# Substitutions in a nanobody against the protease Prp

The target is Prp, a ribosomal processing cysteine protease from Clostridia. The site combines a helical surface with neighboring strands and loops, and offers nonpolar side chains interspersed with polar and acidic ones.

Target sequence, which may be one domain of the protein: MTEITVFLKGGKPIGFDAHGHTGYAECGEDIVCAAVSAITQTAAMGVSELVRCPAALEIKYGGLYLMLEKTVKGSKLQQAELILGTMLLGLRSVEQDYSDYLKLTEREV

Starting nanobody: QVQLQESGGGLVQAGGSLRLSCAASGNPFFLFIMGWYRQAPGKEREFVAAITRGGNTGYADSVKGRFTISRDNAKNTVYLQMNSLKPEDTAVYYCASGLGAYWGQGTQVTVSS

Residues are numbered sequentially along each chain, not by an antibody scheme. All structures and effects on binding come from prediction, so they are presumably reasonable estimates, but none has been measured.

The starting nanobody meets the target's helical surface through F29 and F32 in its first binding loop, CDR1, and L99 in its third, CDR3. Binder I33, F47, A50 and T52 rest on hydrophobic strand residues of the target, and binder R53 forms a salt bridge with target E49. Each mutant is built from the best design so far, the current lead, and compared with it.

## N56A

Binder N56, in CDR2, only grazes target L57. With alanine in its place, predicted affinity is essentially unchanged. A56 packs on L57, while binder I33 and W103 pick up target Q41 and A25, respectively. The added contacts bring no evident benefit, and the substitution is not kept.

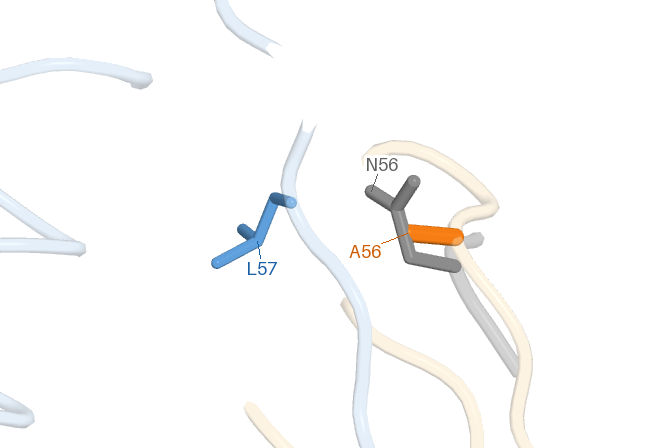
N56A beside target L57, with the old side chain in gray, the new one in orange and the target in blue. Each close-up shows one of several predicted models, with close polar atoms joined by dashes; the text goes by what most predictions agree on, which may be fewer bonds.

## T52M and T57Y

In CDR2, T52 packs on target L57, whereas binder T57 has no consistent contact. Enlarging both leaves computed binding about level. The mutant cannot be placed reliably on the target, so its contacts offer no explanation. The starting design remains the current lead.

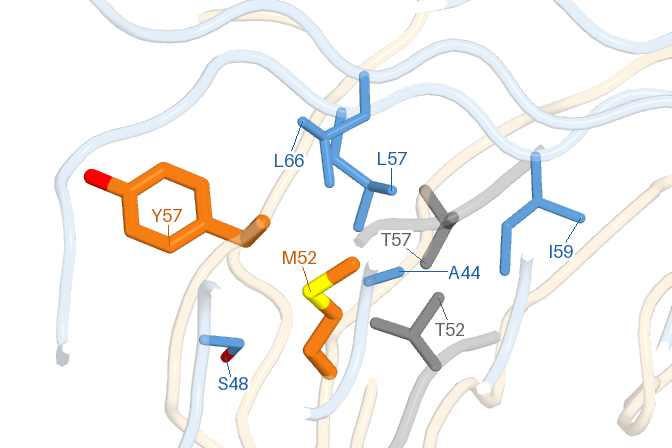
T52M and T57Y with target A44, S48, L57, I59 and L66.

## F32K and A101L

Binder F32 lies against target A44, M45 and E49, and A101 in CDR3 brushes target Y24 and A25. The double mutant ranks lower and is dropped. Its pose is uncertain. Lysine might seem a good partner for E49, but it probably covers A44 and M45 less well than a ring does. This mutant alone cannot separate the substitutions.

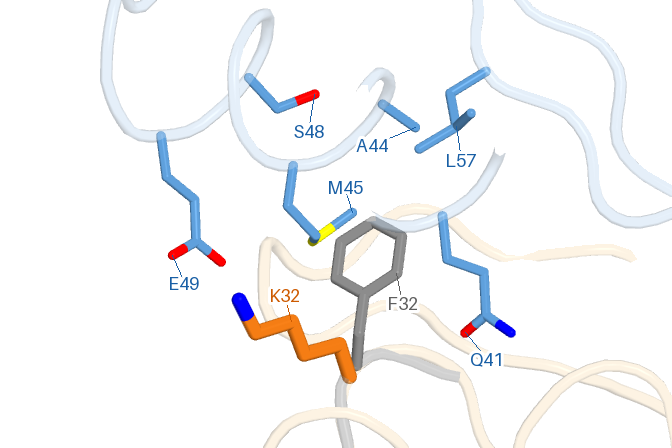
F32K with target Q41, A44, M45, S48, E49 and L57.

## I51M

Binder I51, in CDR2, makes no lasting contact with the target. Methionine here has little effect on predicted affinity and is not adopted. No dependable pose emerges, but the result is reasonable for a conservative change to a noncontacting residue.

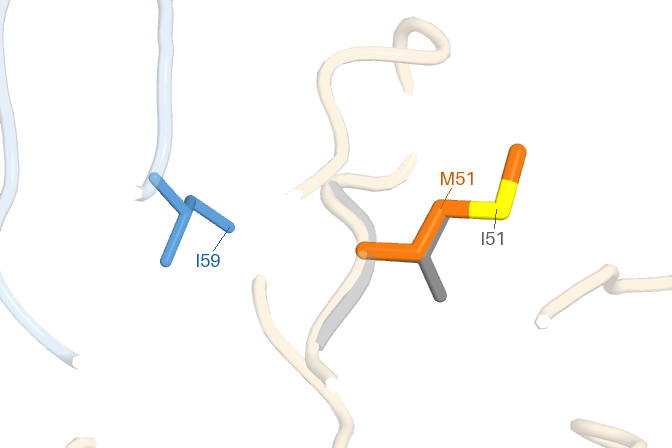
I51M near target I59, with the mutant laid onto the earlier design's pose.

## T57V, G58S and L99E

Binder T57 and G58 have no stable contacts, while L99 packs on target Q41. Together these substitutions are predicted to weaken binding, and they are discarded. The binding geometry is unresolved. Putting a charge where leucine was packed is a plausible cost, although the CDR2 changes may contribute.

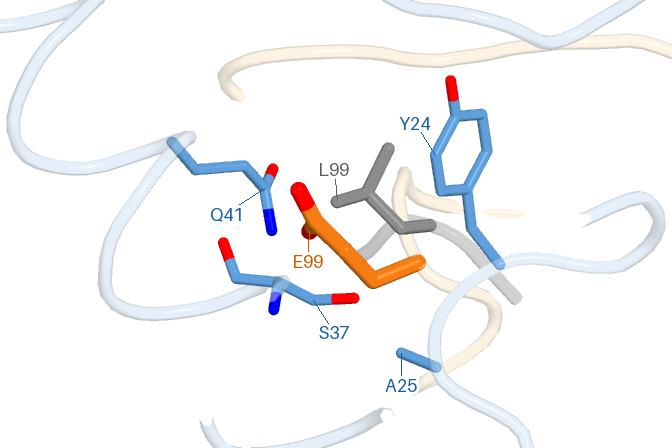
L99E with target Y24, A25, S37 and Q41, the mutant overlaid on the earlier design's pose.

## P28N and F29Y

In CDR1, P28 has no regular target partner and F29 packs on target Q41 and M45. Predicted affinity increases, and this mutant becomes the current lead.

N28 also lacks steady contacts and Y29 keeps M45, but the nanobody shifts. Binder I33 takes up packing on target Q41 as L99 leaves it, binder Y37 reaches target A25, and the backbone of binder G98 hydrogen-bonds to Q41. The gain may come from this repositioning, and neither substitution can be credited alone.

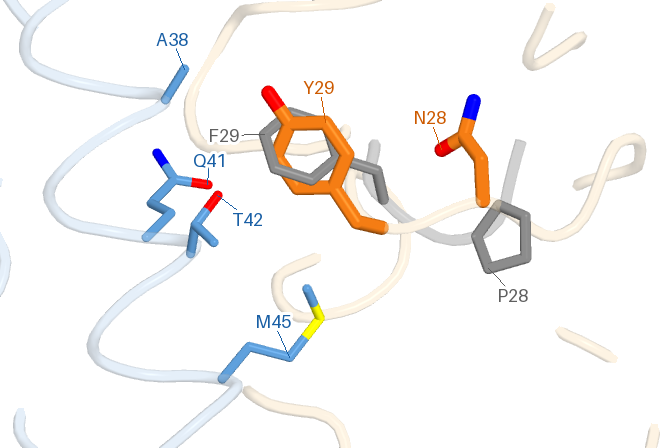
F29Y and P28N with target A38, Q41, T42 and M45.

## Y29I and G100Y

Binder Y29 rests on target M45, and G100 in CDR3 lightly touches target Y24 and G28. Computed binding goes down, so neither substitution is retained.

I29 moves to target A38, and Y100 packs on target G62 and hydrogen-bonds to its backbone. The pose shifts, with binder L99 regaining target Q41 and binder Y37 losing target A25. Accommodating a ring in place of glycine may cost more than the new bond returns, though I29 could share the blame.

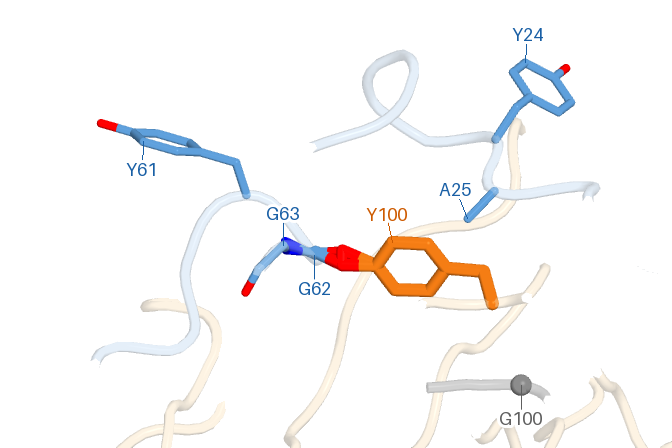
G100Y with target Y24, A25, Y61, G62 and G63.

## A101L

In the current lead, binder A101 has no persistent contact. Leucine, now introduced by itself, is predicted to strengthen binding and is carried forward.

L101 packs on target A34 and S37, although binder R53 loses its packing on target E49. The longer side chain apparently reaches helical surface that alanine leaves uncovered. This also points to F32K as the liability in the earlier pair, with the caution that the background differed.

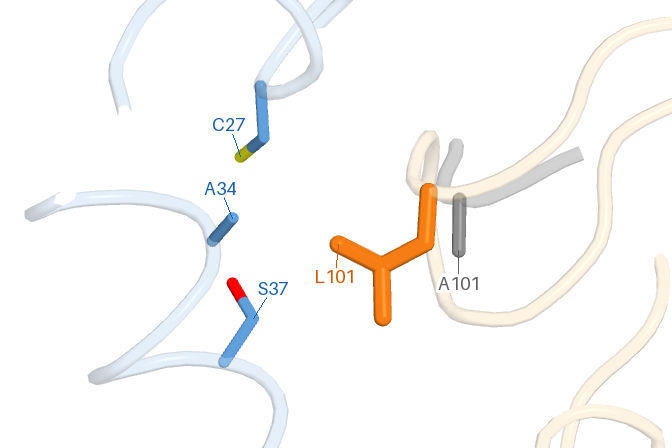
A101L with target C27, A34 and S37.

## Y29L and F32Y

Binder Y29 contacts target M45, and F32 spans target A44, M45 and E49. This mutant ranks lower than the current lead and is set aside.

L29 settles on target A38, Q41 and T42, while Y32 keeps A44 and M45 but trades E49 for Q41. The backbone hydrogen bond of binder G98 moves from target Q41 to S37, and binder L101 gains target C33. This rearrangement along the helix may be less favorable.

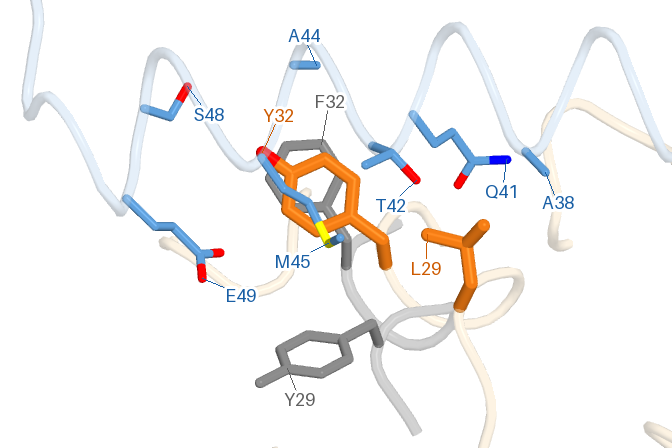
F32Y and Y29L with target A38, Q41, T42, A44, M45, S48 and E49.

## Y29L

Here binder Y29, which packs on target M45, is replaced on its own. Predicted affinity holds roughly steady, and the current lead stays.

L29 preserves the M45 contact, and binder D61 gains a hydrogen bond to target Y61. Position 29 therefore seems not to require a ring. The preceding loss is attributable to F32Y in that background, either alone or in combination with L29.

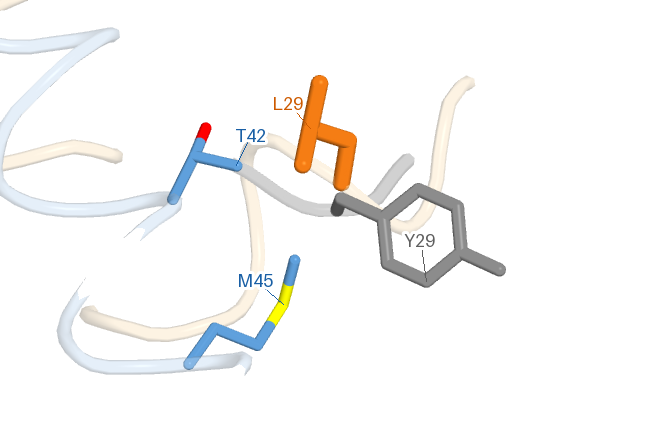
Y29L with target T42 and M45.

## F32L, R53F and G100D

Binder F32 covers target A44, M45 and E49, R53 makes the salt bridge to E49, and G100 skims target A25, C27 and G28. Predicted affinity decreases sharply, and the mutant is rejected. It has no trustworthy pose. Losing both the ring and the charge pair near E49 is a likely burden, but the aspartate could also matter.

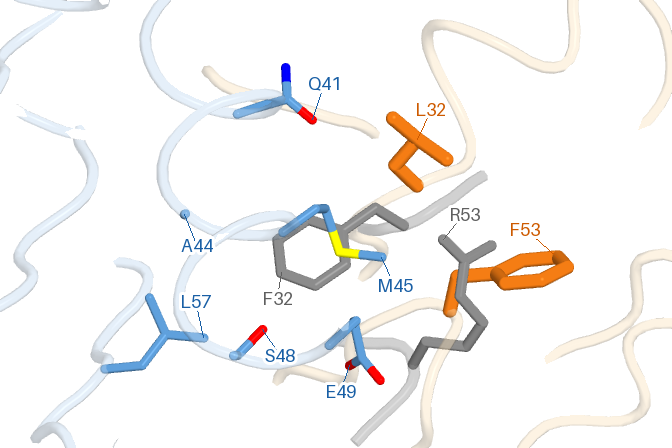
F32L and R53F with target Q41, A44, M45, S48, E49 and L57.

## F30Y, F32M and L101Y

Binder F30 in CDR1 just reaches target A38, F32 sits on target A44, M45 and E49, and L101 packs on target A34 and S37. The combination ranks far lower and is not kept.

Y30 remains peripheral, and M32 packs on target Q41 and M45, giving up A44 and E49. Y101 packs on target D30, C33 and A34 and hydrogen-bonds to the D30 backbone. Binder Y29 slides from target M45 to A38, and the backbone bond to target Q41 passes from binder G98 to I33. The new hydrogen bonds apparently fail to offset the disturbed packing.

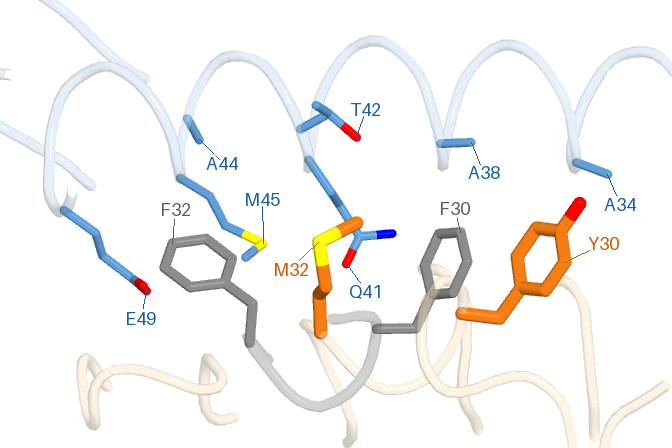
F32M and F30Y with target A34, A38, Q41, T42, A44, M45 and E49.

## N28P and L99A

Binder N28 has no steady contact, and L99 now packs on target G62. Restoring the proline while shortening the leucine is predicted to weaken binding, so both original residues stay.

A99 makes only glancing contacts with target C27, S37 and Q41. Framework residue F47 loses target I59 and G62, and binder G98 loses its bond to Q41. Leucine may help seat the nanobody, although proline could equally act through the shape of CDR1.

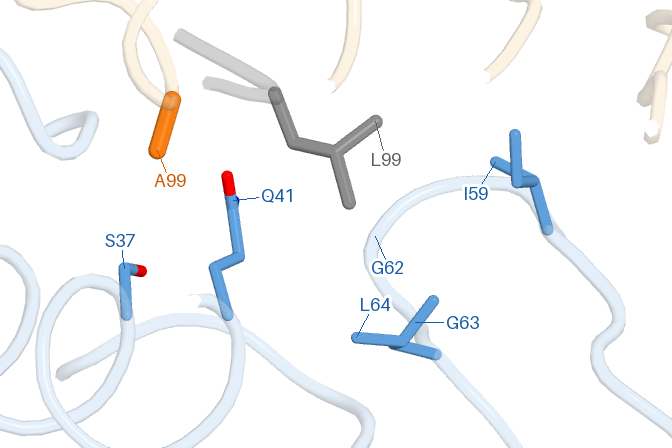
L99A with target S37, Q41, I59, G62, G63 and L64.

## F32L and T52V

Binder F32 packs on target A44, M45 and E49, while T52 is now at the margin of target L57 and I59. Computed binding goes down steeply, leaving the current lead in place.

L32 holds A44 and M45 but exchanges E49 for L57, and V52 packs on L57 and I59. Binder N56 and W103 lose their packing on target L57 and A25, respectively. Valine looks chemically suited to its neighbors, so loss of the ring at 32 is the likelier cause.

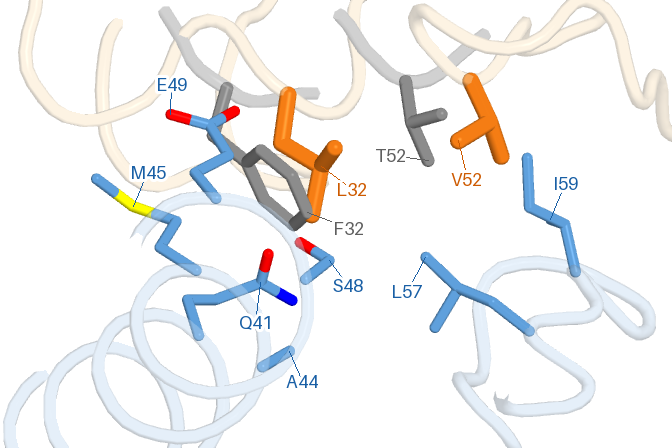
F32L and T52V with target Q41, A44, M45, S48, E49, L57 and I59.

## N56W, G98R and L99F

Binder N56 packs on target L57 and hydrogen-bonds to its backbone, G98 bonds through its own backbone to target Q41, and L99 lies on target G62. Predicted affinity decreases greatly, and none of the substitutions is kept. The prediction does not settle on a pose. Each replacement adds bulk at an existing contact, so crowding is a reasonable guess.

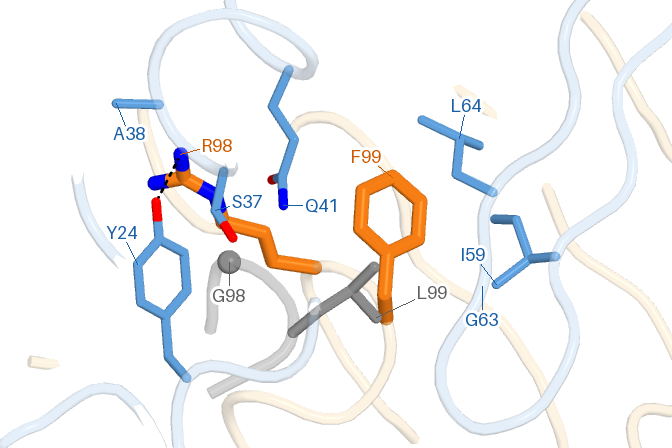
L99F and G98R with target Y24, S37, A38, Q41, I59, G63 and L64.

## F32G and L101G

Binder F32 contacts target A44, M45 and E49, and L101 contacts target A34 and S37. With glycine at both positions, the mutant ranks much lower and is discarded. Its placement is uncertain, but removing these side chains presumably sacrifices packing and makes both loops more flexible.

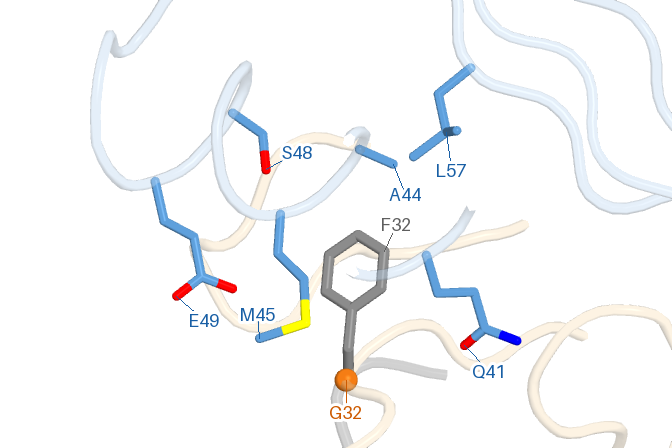
F32G with target Q41, A44, M45, S48, E49 and L57.

## F30S, F32Y and T52I

Binder F30 grazes target A38, F32 packs on target A44, M45 and E49, and T52 lightly contacts target L57 and I59. Computed binding goes up, making this the current lead.

Y32 keeps the phenylalanine's contacts and adds a hydrogen bond to target S48. I52 packs on L57 and I59, while S30 stays peripheral. Binder Y29 moves from target M45 to A38 and Q41, L101 gains target C27, and N56 loses its packing on L57.

The S48 bond was absent when F32Y accompanied Y29L, which suggests that tyrosine helps only when its surroundings position the hydroxyl well. Isoleucine plausibly suits the hydrophobic strand, but the gain belongs to the set as a whole.

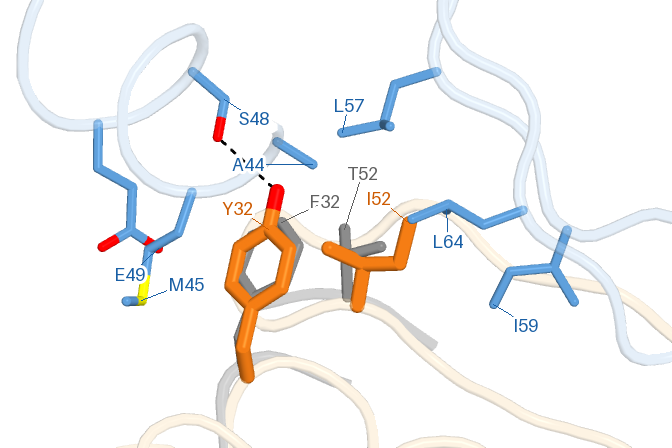
F32Y and T52I with target A44, M45, S48, E49, L57, I59 and L64.

## G98Y

Binder G98, in CDR3, hydrogen-bonds through its backbone to target Q41. Tyrosine is predicted to weaken binding severely and is not retained.

Y98 packs on Q41 and hydrogen-bonds to the backbone of target G63, but the original bond disappears and the pose shifts. Binder L99 gains target A38, while Y29 abandons A38 and Q41 for target M45. Glycine probably permits a close approach that a large side chain prevents, consistent with the mutant containing G98R.

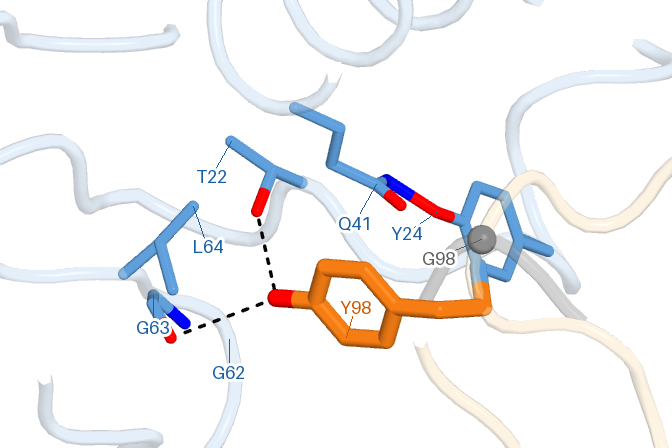
G98Y with target T22, Y24, Q41, G62, G63 and L64.

## The resulting design

The best design carries P28N, F29Y, F30S, F32Y, T52I and A101L. It ranks far higher than the start in predicted binding, and its modelled interface is moderately confident.

Final sequence: QVQLQESGGGLVQAGGSLRLSCAASGNNYSLYIMGWYRQAPGKEREFVAAIIRGGNTGYADSVKGRFTISRDNAKNTVYLQMNSLKPEDTAVYYCASGLGLYWGQGTQVTVSS

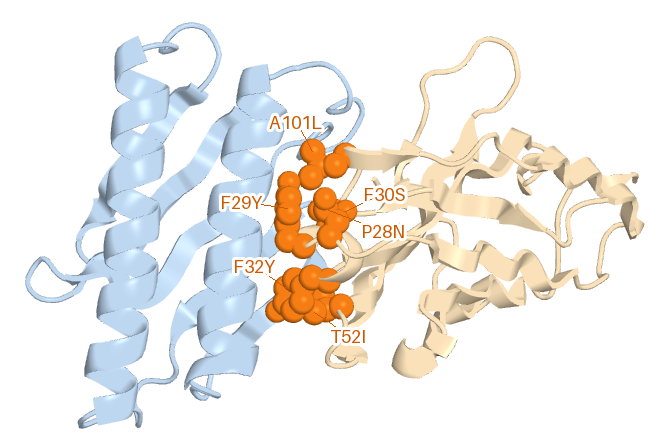
The final complex, with the target in pale blue, the binder in pale orange and the side chains that differ from the start as orange spheres.

## What the predictions favor

On the helical surface, the predictions favor an aromatic residue at binder position 32, covering target A44, M45 and E49. Tyrosine can add a bond to target S48, depending on its neighbors. Position 29 appears more tolerant, though the final tyrosine packs on target S37, A38 and Q41 and bonds to the A38 backbone. Binder R53 supplies a positive charge for E49.

Along the strands, the favored design places hydrophobic binder residues I33, F47, A50 and I52 against the patch formed by target L57, I59 and L64. Binder N56 bonds to the L57 backbone, although alanine was tolerated there in the starting design.

In CDR3, the predictions favor glycine at 98, with its backbone bonded to target Q41, and leucines at 99 and 101. L99 covers target Y24, G62 and G63, and L101 covers target C27 and A34.

The clearest things to avoid are bulk at binder position 98 and loss of the ring at 32, which lowered predicted binding in every combination tried. Replacing L99, G100 or R53 also fared poorly, though always alongside other substitutions. Added contacts alone are a poor guide, since several mutants gain hydrogen bonds and still rank lower.